# Mutating an antibody Fv against a bacterial CDGSH zinc finger protein

The target is a bacterial iron-binding zinc finger CDGSH type domain-containing protein.

Target sequence: MENRIKISDNGPLEVSGEFQLVDSEGNEYTKKAKVYLCRCGLSNKKPFCDGSHKRGGFESSPRASG

Starting Fv, with heavy chain (HC) and light chain (LC) each numbered sequentially: VH: QVQLVQSGAEVKKPGASVKVSCKAFGYTFTTDEIHWVRQAPGQGLEWVGWIYPYNGRTNYAQKFQGRVTMTRDTSISTAYMELSRLRSDDTAVYYCARYNLETSAFDIWGQGTMVTVSS VL: DIQMTQSPSSVSASVGDRVTIACRASESLYDFVNWYQQRPGKAPQLLIYAADDLQSGVPSRFSGSGSGTDFTLTINSLQPEDFATYYCQQYLPLPFTFGGGTKLEIK

The two are predicted to dock like this:
Amino acid sequence: MENRIKISDNGPLEVSGEFQLVDSEGNEYTKKAKVYLCRCGLSNKKPFCDGSHKRGGFESSPRASG
Amino acid sequence: QVQLVQSGAEVKKPGASVKVSCKAFGYTFTTDEIHWVRQAPGQGLEWVGWIYPYNGRTNYAQKFQGRVTMTRDTSISTAYMELSRLRSDDTAVYYCARYNLETSAFDIWGQGTMVTVSS
Amino acid sequence: DIQMTQSPSSVSASVGDRVTIACRASESLYDFVNWYQQRPGKAPQLLIYAADDLQSGVPSRFSGSGSGTDFTLTINSLQPEDFATYYCQQYLPLPFTFGGGTKLEIK
Repeated sequence: MENRIKISDNGPLEVSGEFQLVDSEGNEYTKKAKVYLCRCGLSNKKPFCDGSHKRGGFESSPRASG
Repeated sequence: QVQLVQSGAEVKKPGASVKVSCKAFGYTFTTDEIHWVRQAPGQGLEWVGWIYPYNGRTNYAQKFQGRVTMTRDTSISTAYMELSRLRSDDTAVYYCARYNLETSAFDIWGQGTMVTVSS
Repeated sequence: DIQMTQSPSSVSASVGDRVTIACRASESLYDFVNWYQQRPGKAPQLLIYAADDLQSGVPSRFSGSGSGTDFTLTINSLQPEDFATYYCQQYLPLPFTFGGGTKLEIK
């Protein structure tokens, strides 16, 4: 499985692969093969995306320059 | 036990208004959103809108904007949907459902309220 | 608005059969799809959330899969109580939208 984080235009981080996801106390979240993490700050189930980026009109389309 | 109990069936004439209630039992009413979904006879499901009981914020599907009002009374754990200027194609069963903010799904549904609009 | 195209619209099957129901979205939805069962005269009930997570109390013969635009609900070894209408639902953008339904009938 490829370890990858994709930055979705105007949307979440798409995280694939063998990553641990932990809270600030080191407790692990149960994680699927793909997870979608909030980038907009508006999710009601942080750190996970809940679609609030669409509802809040979040705009961010970064591009890697190199 | 967790449940949503809705008010009884209504028969209305075109042009009237209807107000359907949805009372929550067995969970903290302000924790999750209440959504309204309708189903015309023999048809599929159509989303109407939501209210967040914690703060009263609402969002309505565009086709209902201006005709629907969703409110709540947290002291009796009850949400309401009022639909005005009724027409015959508003005939449907109207469901309230809890949108569980942790799972992002309608995990508890009311029993439905039949609203019949006829001349 | 996101169009959810569900197929087939109906299917006839026997107790013990395996049935697969498809749902295609007009835009990518990540895994933001739920599945509901509606028995005649009853409210819908949640089966699957987040494309492949089984709701508590739902039998393990139900499973979901998919991401992006293509999603499936599979019922292994049909039971008499499974004859109902099934709906997919997206929850990424508002308005939330449902598929047109798949009626599962006894053969």

All structures and binding effects described here are computed predictions, not measurements.

## 1. LC P93->D

The predicted verdict on LC P93->D, in CDR-L3, is an improved binder. Proline only grazes target K54, whereas aspartate rests against it, and LC E27 gains a salt bridge to the same lysine. A more flexible, negatively charged residue plausibly helps the light chain settle around this positive side chain. This mutant becomes the working design.

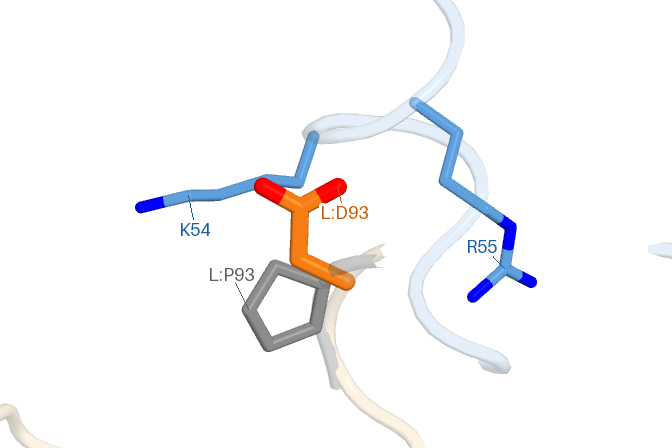
LC P93->D beside target K54 and R55, with the old side chain in gray, the new one in orange and target residues in blue. Throughout, dashed lines are the polar contacts of just the one model drawn; only those that persist from model to model count as bonds in the text.

## 2. HC L101->H and LC L92->T

Computationally, the mutant carrying HC L101->H and LC L92->T binds far less favorably than the working design, and is dropped. HC L101, in CDR-H3, lies against target N44. LC L92, in CDR-L3, contacts target K54 and makes a backbone hydrogen bond to target R55. Both replacements are more polar, but the mutant has no reliable modelled position on the target, so its contacts cannot explain the loss.

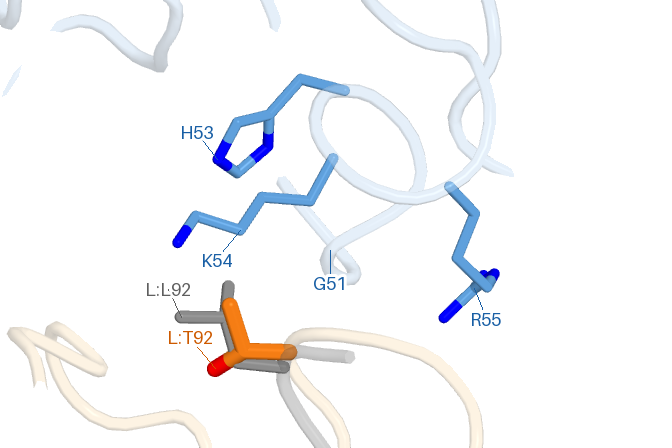
LC L92->T with target G51, H53, K54 and R55.

## 3. HC L101->W and LC L92->Y

The binder with HC L101->W and LC L92->Y is predicted to underperform the working design by a wide margin. The same leucines now become large aromatics, and again no trustworthy complex emerges. The rings may fit poorly beside target N44 or K54, though either mutation could be responsible. Both leucines stay.

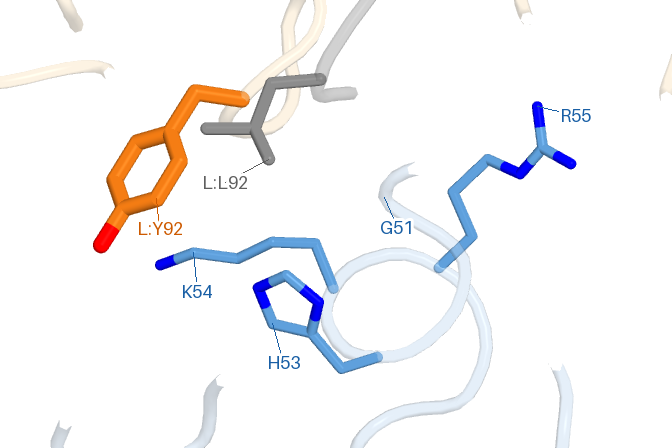
LC L92->Y with target G51, H53, K54 and R55.

## 4. LC F32->D

According to the structural model, LC F32->D in CDR-L1 leaves binding about the same. Phenylalanine covers target C49, D50 and G51, which the shorter aspartate hardly reaches. Meanwhile LC Y30 meets target H53, framework residue LC S67 meets target Y36, and LC Y91 hydrogen-bonds to target K45. These gains may offset the missing ring. The working design keeps LC F32.

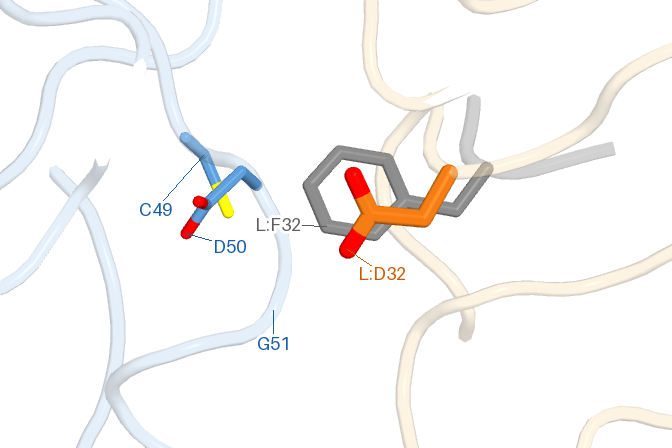
LC F32->D next to target C49, D50 and G51.

## 5. LC E27->W, LC F32->Q and LC Y91->W

For LC E27->W, LC F32->Q and LC Y91->W together, the predicted verdict is an impaired binder. LC W27, in CDR-L1, touches target K54 but cannot form glutamate's salt bridge, a role that passes to LC D93. LC Q32 only brushes target C49, D50 and G51. LC W91, in CDR-L3, keeps the backbone hydrogen bond to target R55 and adds contact with target K45 and D50. These mixed changes point to no single cause, and none of the mutations is kept.

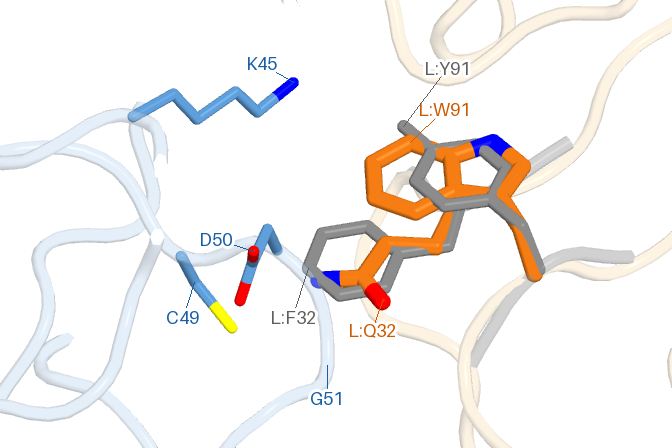
LC Y91->W and LC F32->Q with target K45, C49, D50 and G51.

## 6. LC D31->F and LC F32->Y

In the computation, the mutant with LC D31->F and LC F32->Y compares very unfavorably with the working design, and is set aside. LC D31, in CDR-L1, forms a salt bridge with target K32 and leans on target Y36. Phenylalanine removes that charge, while the neighboring tyrosine adds a hydroxyl to the ring facing target C49 to G51. Either could matter, but the new arrangement is too uncertain to tell.

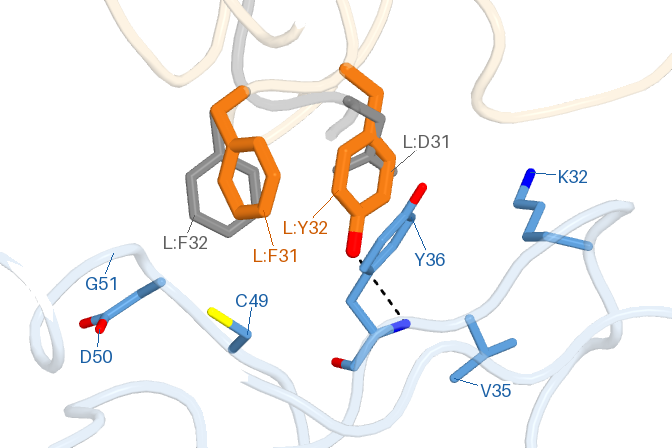
LC F32->Y and LC D31->F with target K32, V35, Y36, C49, D50 and G51.

## 7. LC F32->Y, LC D93->F and LC L94->V

The binder with LC F32->Y, LC D93->F and LC L94->V is expected to fall far short of the working design, which stands. The mutations remove the acid beside target K54 and shorten the side chain against target R55, and the new contacts cannot be modelled dependably. This mutant shares LC Y32 with the previous one, which casts suspicion on the tyrosine without isolating it.

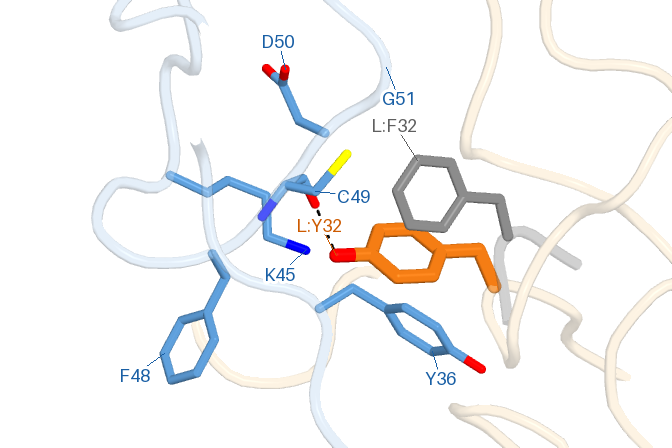
LC F32->Y among target Y36, K45, F48, C49, D50 and G51.

## 8. HC T103->V, LC D31->Y and LC F32->G

According to the model, combining HC T103->V, LC D31->Y and LC F32->G greatly decreases binding. HC T103, in CDR-H3, only skims target K45, whereas the light-chain mutations remove the acid paired with target K32 and the ring over target C49 to G51. Glycine may also loosen CDR-L1. With no credible placement of the mutant, these explanations remain guesses, and nothing carries forward.

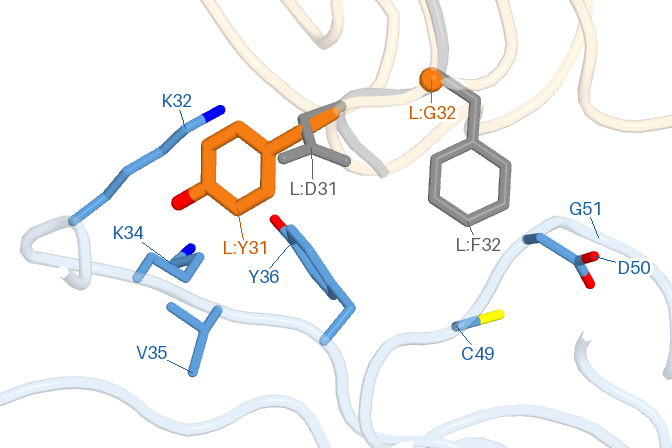
LC D31->Y and LC F32->G, laid onto the working design's pose, with target K32, K34, V35, Y36, C49, D50 and G51.

## 9. LC A50->Y and LC L94->W

The computed verdict on LC A50->Y with LC L94->W is an improved binder. In CDR-L2, tyrosine keeps alanine's backbone hydrogen bond to target K32 and adds packing against target K32 and Y36. Tryptophan, like the leucine before it, lies against target R55, and its broad ring is a chemically suitable partner for arginine.

Nearby, LC D31 gains a hydrogen bond to target Y36, LC F96 reaches target R55, and LC F32 trades contact with target D50 for Y36. The credit cannot be divided between the mutations, and both enter the working design.

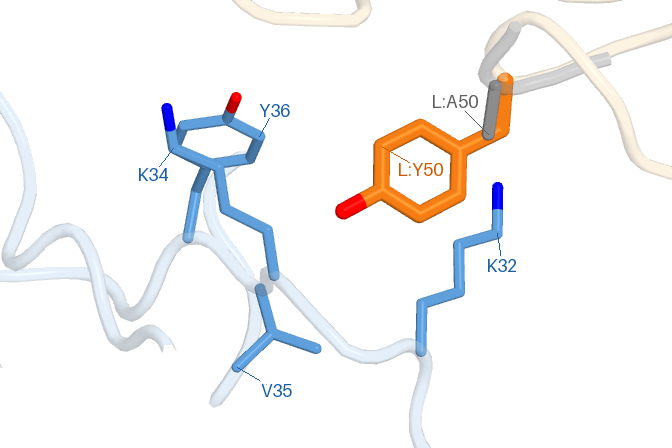
LC A50->Y beside target K32, K34, V35 and Y36.

## 10. LC Y50->E, LC L92->I and LC D93->A

Computationally, the mutant carrying LC Y50->E, LC L92->I and LC D93->A binds less favorably than the working design, and is not kept. LC E50 retains the backbone hydrogen bond and exchanges the ring's packing for salt bridges with target K32 and K45. LC I92 and LC A93 still touch target K54, and the isoleucine also reaches target H53, but LC D31 loses its hydrogen bond to target Y36. The new salt bridges apparently fail to repay the other changes, which include removing the negative charge beside target K54.

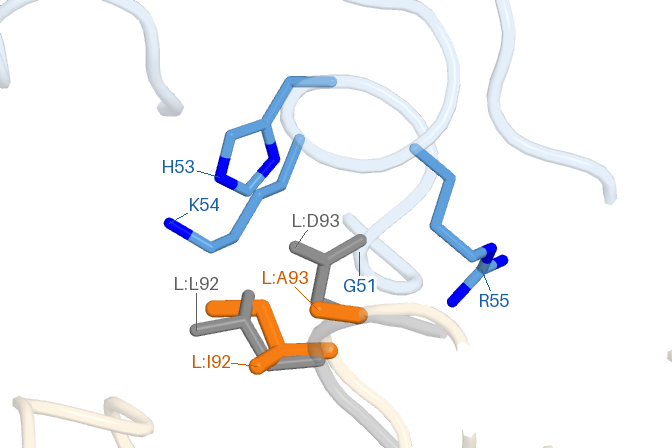
LC L92->I and LC D93->A with target G51, H53, K54 and R55.

## 11. LC F32->N

The binder with LC F32->N is predicted to underperform the working design. Phenylalanine contacts target Y36, C49 and G51, while asparagine sits against target D50. LC Y50 lets go of target K32, instead touching target K45 and hydrogen-bonding to the backbone of target C49. LC Y30 gains target H53, but LC D31 loses its hydrogen bond to target Y36. In this setting the rearrangement seems to cost more than it returns, so the working design is unchanged.

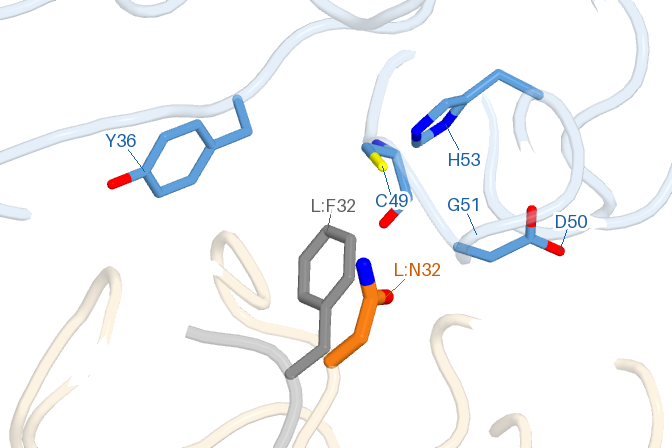
LC F32->N with target Y36, C49, D50, G51 and H53.

## 12. HC E102->S, LC F32->N and LC Y50->A

According to the structural model, HC E102->S, LC F32->N and LC Y50->A together greatly increase binding. HC position 102, in CDR-H3, only grazes target K45 before and after. LC N32 lightly brushes target C49 to G51, and LC A50 gives up tyrosine's hold on target K32 and Y36 for faint contact with target K45. HC S104 now nestles against that lysine and LC Y30 extends to target S8 and H53, although LC D31 loses its hydrogen bond to target Y36.

These contacts do not readily explain so large a gain. Since LC F32->N alone is unfavorable, one or both of its companions must matter, perhaps because smaller side chains let the loops seat differently. This mutant becomes the working design.

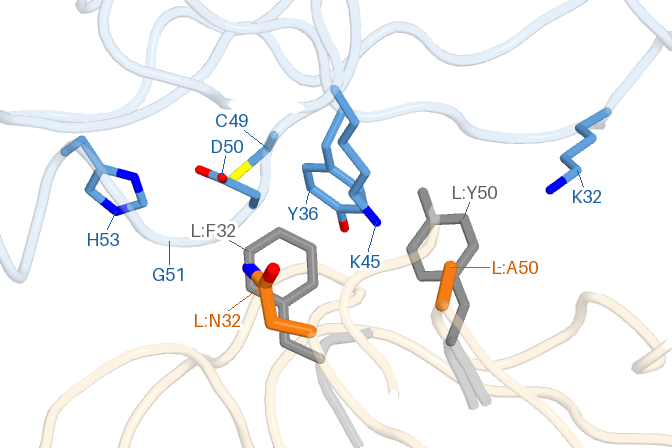
LC F32->N and LC Y50->A with target K32, Y36, K45, C49, D50, G51 and H53.

## 13. HC S104->I

For HC S104->I, in CDR-H3, the predicted verdict is a severely impaired binder. Serine fits against target K45, and isoleucine touches both that lysine and target D50. LC N32 also gains target D50, and LC S67 hydrogen-bonds to target K34. However, LC Y91 loses its hydrogen bond to target K45, and LC F96 leaves target R55. The extra bulk seems to displace more useful interactions than it creates, so serine stays.

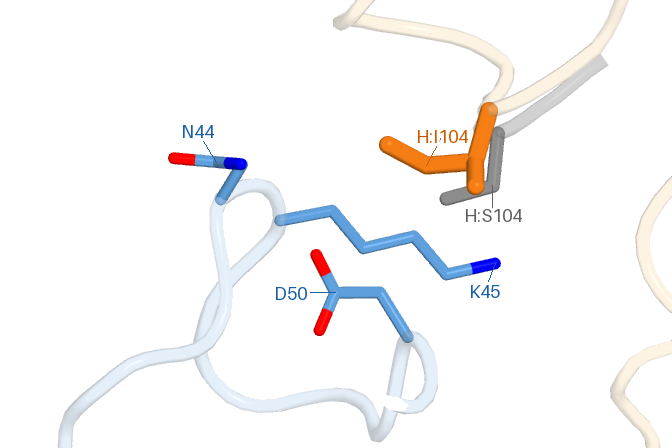
HC S104->I beside target N44, K45 and D50.

## 14. LC D31->G and LC Y91->W

In the computation, the mutant with LC D31->G and LC Y91->W binds much less favorably than the working design, and is discarded. Glycine removes the side chain resting on target Y36. Tryptophan lacks the hydroxyl of LC Y91, a residue that hydrogen-bonds to target K45 and also contacts target D50 and R55. Either loss could contribute, but the modelled complex is too uncertain to show which.

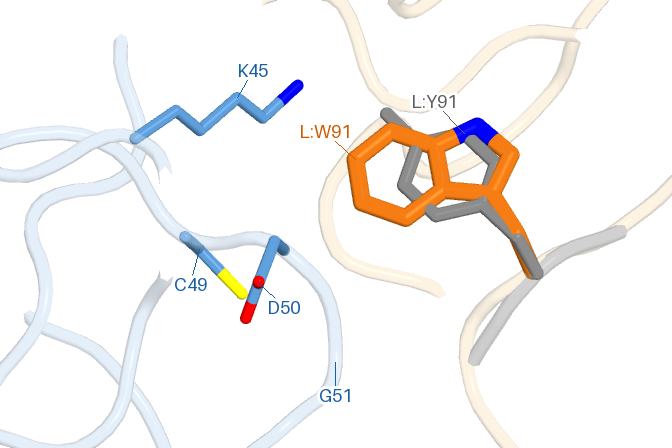
LC Y91->W, laid onto the working design's pose, with target K45, C49, D50 and G51.

## 15. LC E27->Y and LC Y30->R

The binder with LC E27->Y and LC Y30->R is expected to trail the working design by a long way. In CDR-L1, LC E27 supplies a salt bridge to target K54, and LC Y30 spans target S8, P12, Y36 and H53. Removing an acid and replacing that ring with a positive charge probably suits this lysine-rich surface poorly, although no dependable structure confirms it. Neither mutation is kept.

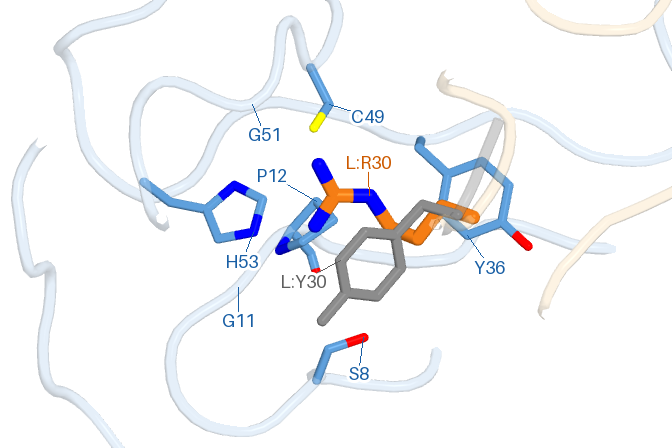
LC Y30->R, laid onto the working design's pose, with target S8, G11, P12, Y36, C49, G51 and H53.

## 16. HC S104->Y

According to the model, HC S104->Y sharply decreases binding. Serine sits against target K45, while the tyrosine mutant cannot be placed with any certainty. Together with the isoleucine result, this suggests that there is little room here, even for a side chain that keeps a hydroxyl. The working design retains serine.

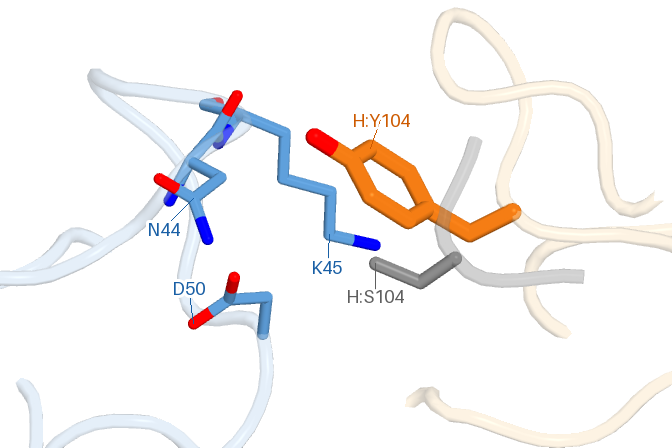
HC S104->Y beside target N44, K45 and D50.

## 17. LC Y91->N and LC W94->Q

The computed verdict on LC Y91->N with LC W94->Q is a strongly impaired binder. LC N91 keeps the backbone hydrogen bond to target R55 but loses tyrosine's hydrogen bond to target K45 and its contact with target D50. LC Q94 still touches target R55, though without a ring, and HC S104 slips off target K45. Small amides appear to be poor substitutes for one or both aromatics, and neither is adopted.

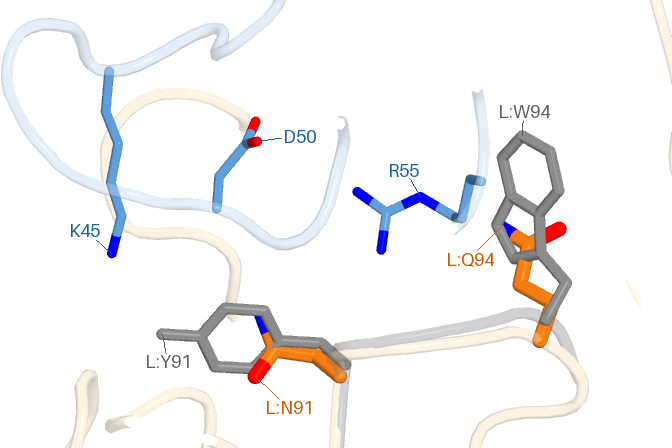
LC Y91->N and LC W94->Q with target K45, D50 and R55.

## The final design and what the target wants

The best design overall is mutant 12: VH: QVQLVQSGAEVKKPGASVKVSCKAFGYTFTTDEIHWVRQAPGQGLEWVGWIYPYNGRTNYAQKFQGRVTMTRDTSISTAYMELSRLRSDDTAVYYCARYNLSTSAFDIWGQGTMVTVSS VL: DIQMTQSPSSVSASVGDRVTIACRASESLYDNVNWYQQRPGKAPQLLIYAADDLQSGVPSRFSGSGSGTDFTLTINSLQPEDFATYYCQQYLDWPFTFGGGTKLEIK

It differs from the start by HC E102->S, LC F32->N, LC P93->D and LC L94->W, with LC position 50 back at alanine. It is predicted to bind far better than the start, and its interface is modelled with confidence.

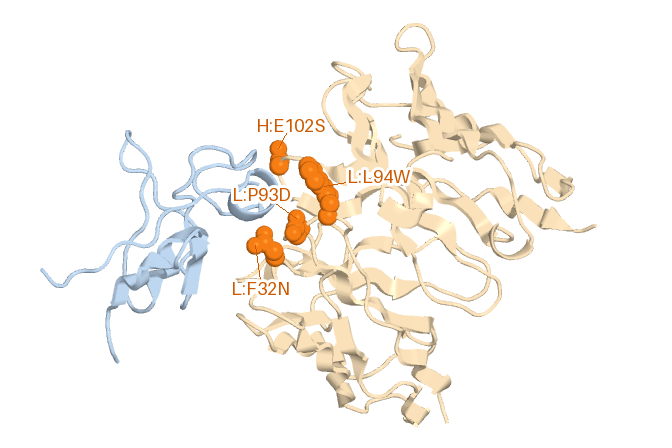
The whole final complex, with the target in pale blue, the binder in pale orange and the side chains that differ from the start as orange spheres.

The predictions favor an interface carried mainly by the light chain, with acids facing the target's lysines: LC E27 and LC D93 at target K54, and LC D52 and LC D53 at target K32. They favor aromatics alongside these, with LC Y30 across target S8, P12, Y36 and H53, LC Y91 at target K45 and D50, and LC W94 and LC F96 at target R55. LC D31 against target Y36, and the leucines LC L92 and HC L101 against target K54 and N44, also look worth keeping. Most of these preferences rest on combined mutations or on contacts alone.

Around target K45 and the C49 to G51 loop, the predictions favor small side chains: serine at HC 104 most clearly, and HC S102, LC N32 and LC A50 as a set. They argue against bulk at HC 104, against combinations that strip acids from beside target K54 or replace LC Y30 or LC Y91, and against assuming that an added contact makes a better binder.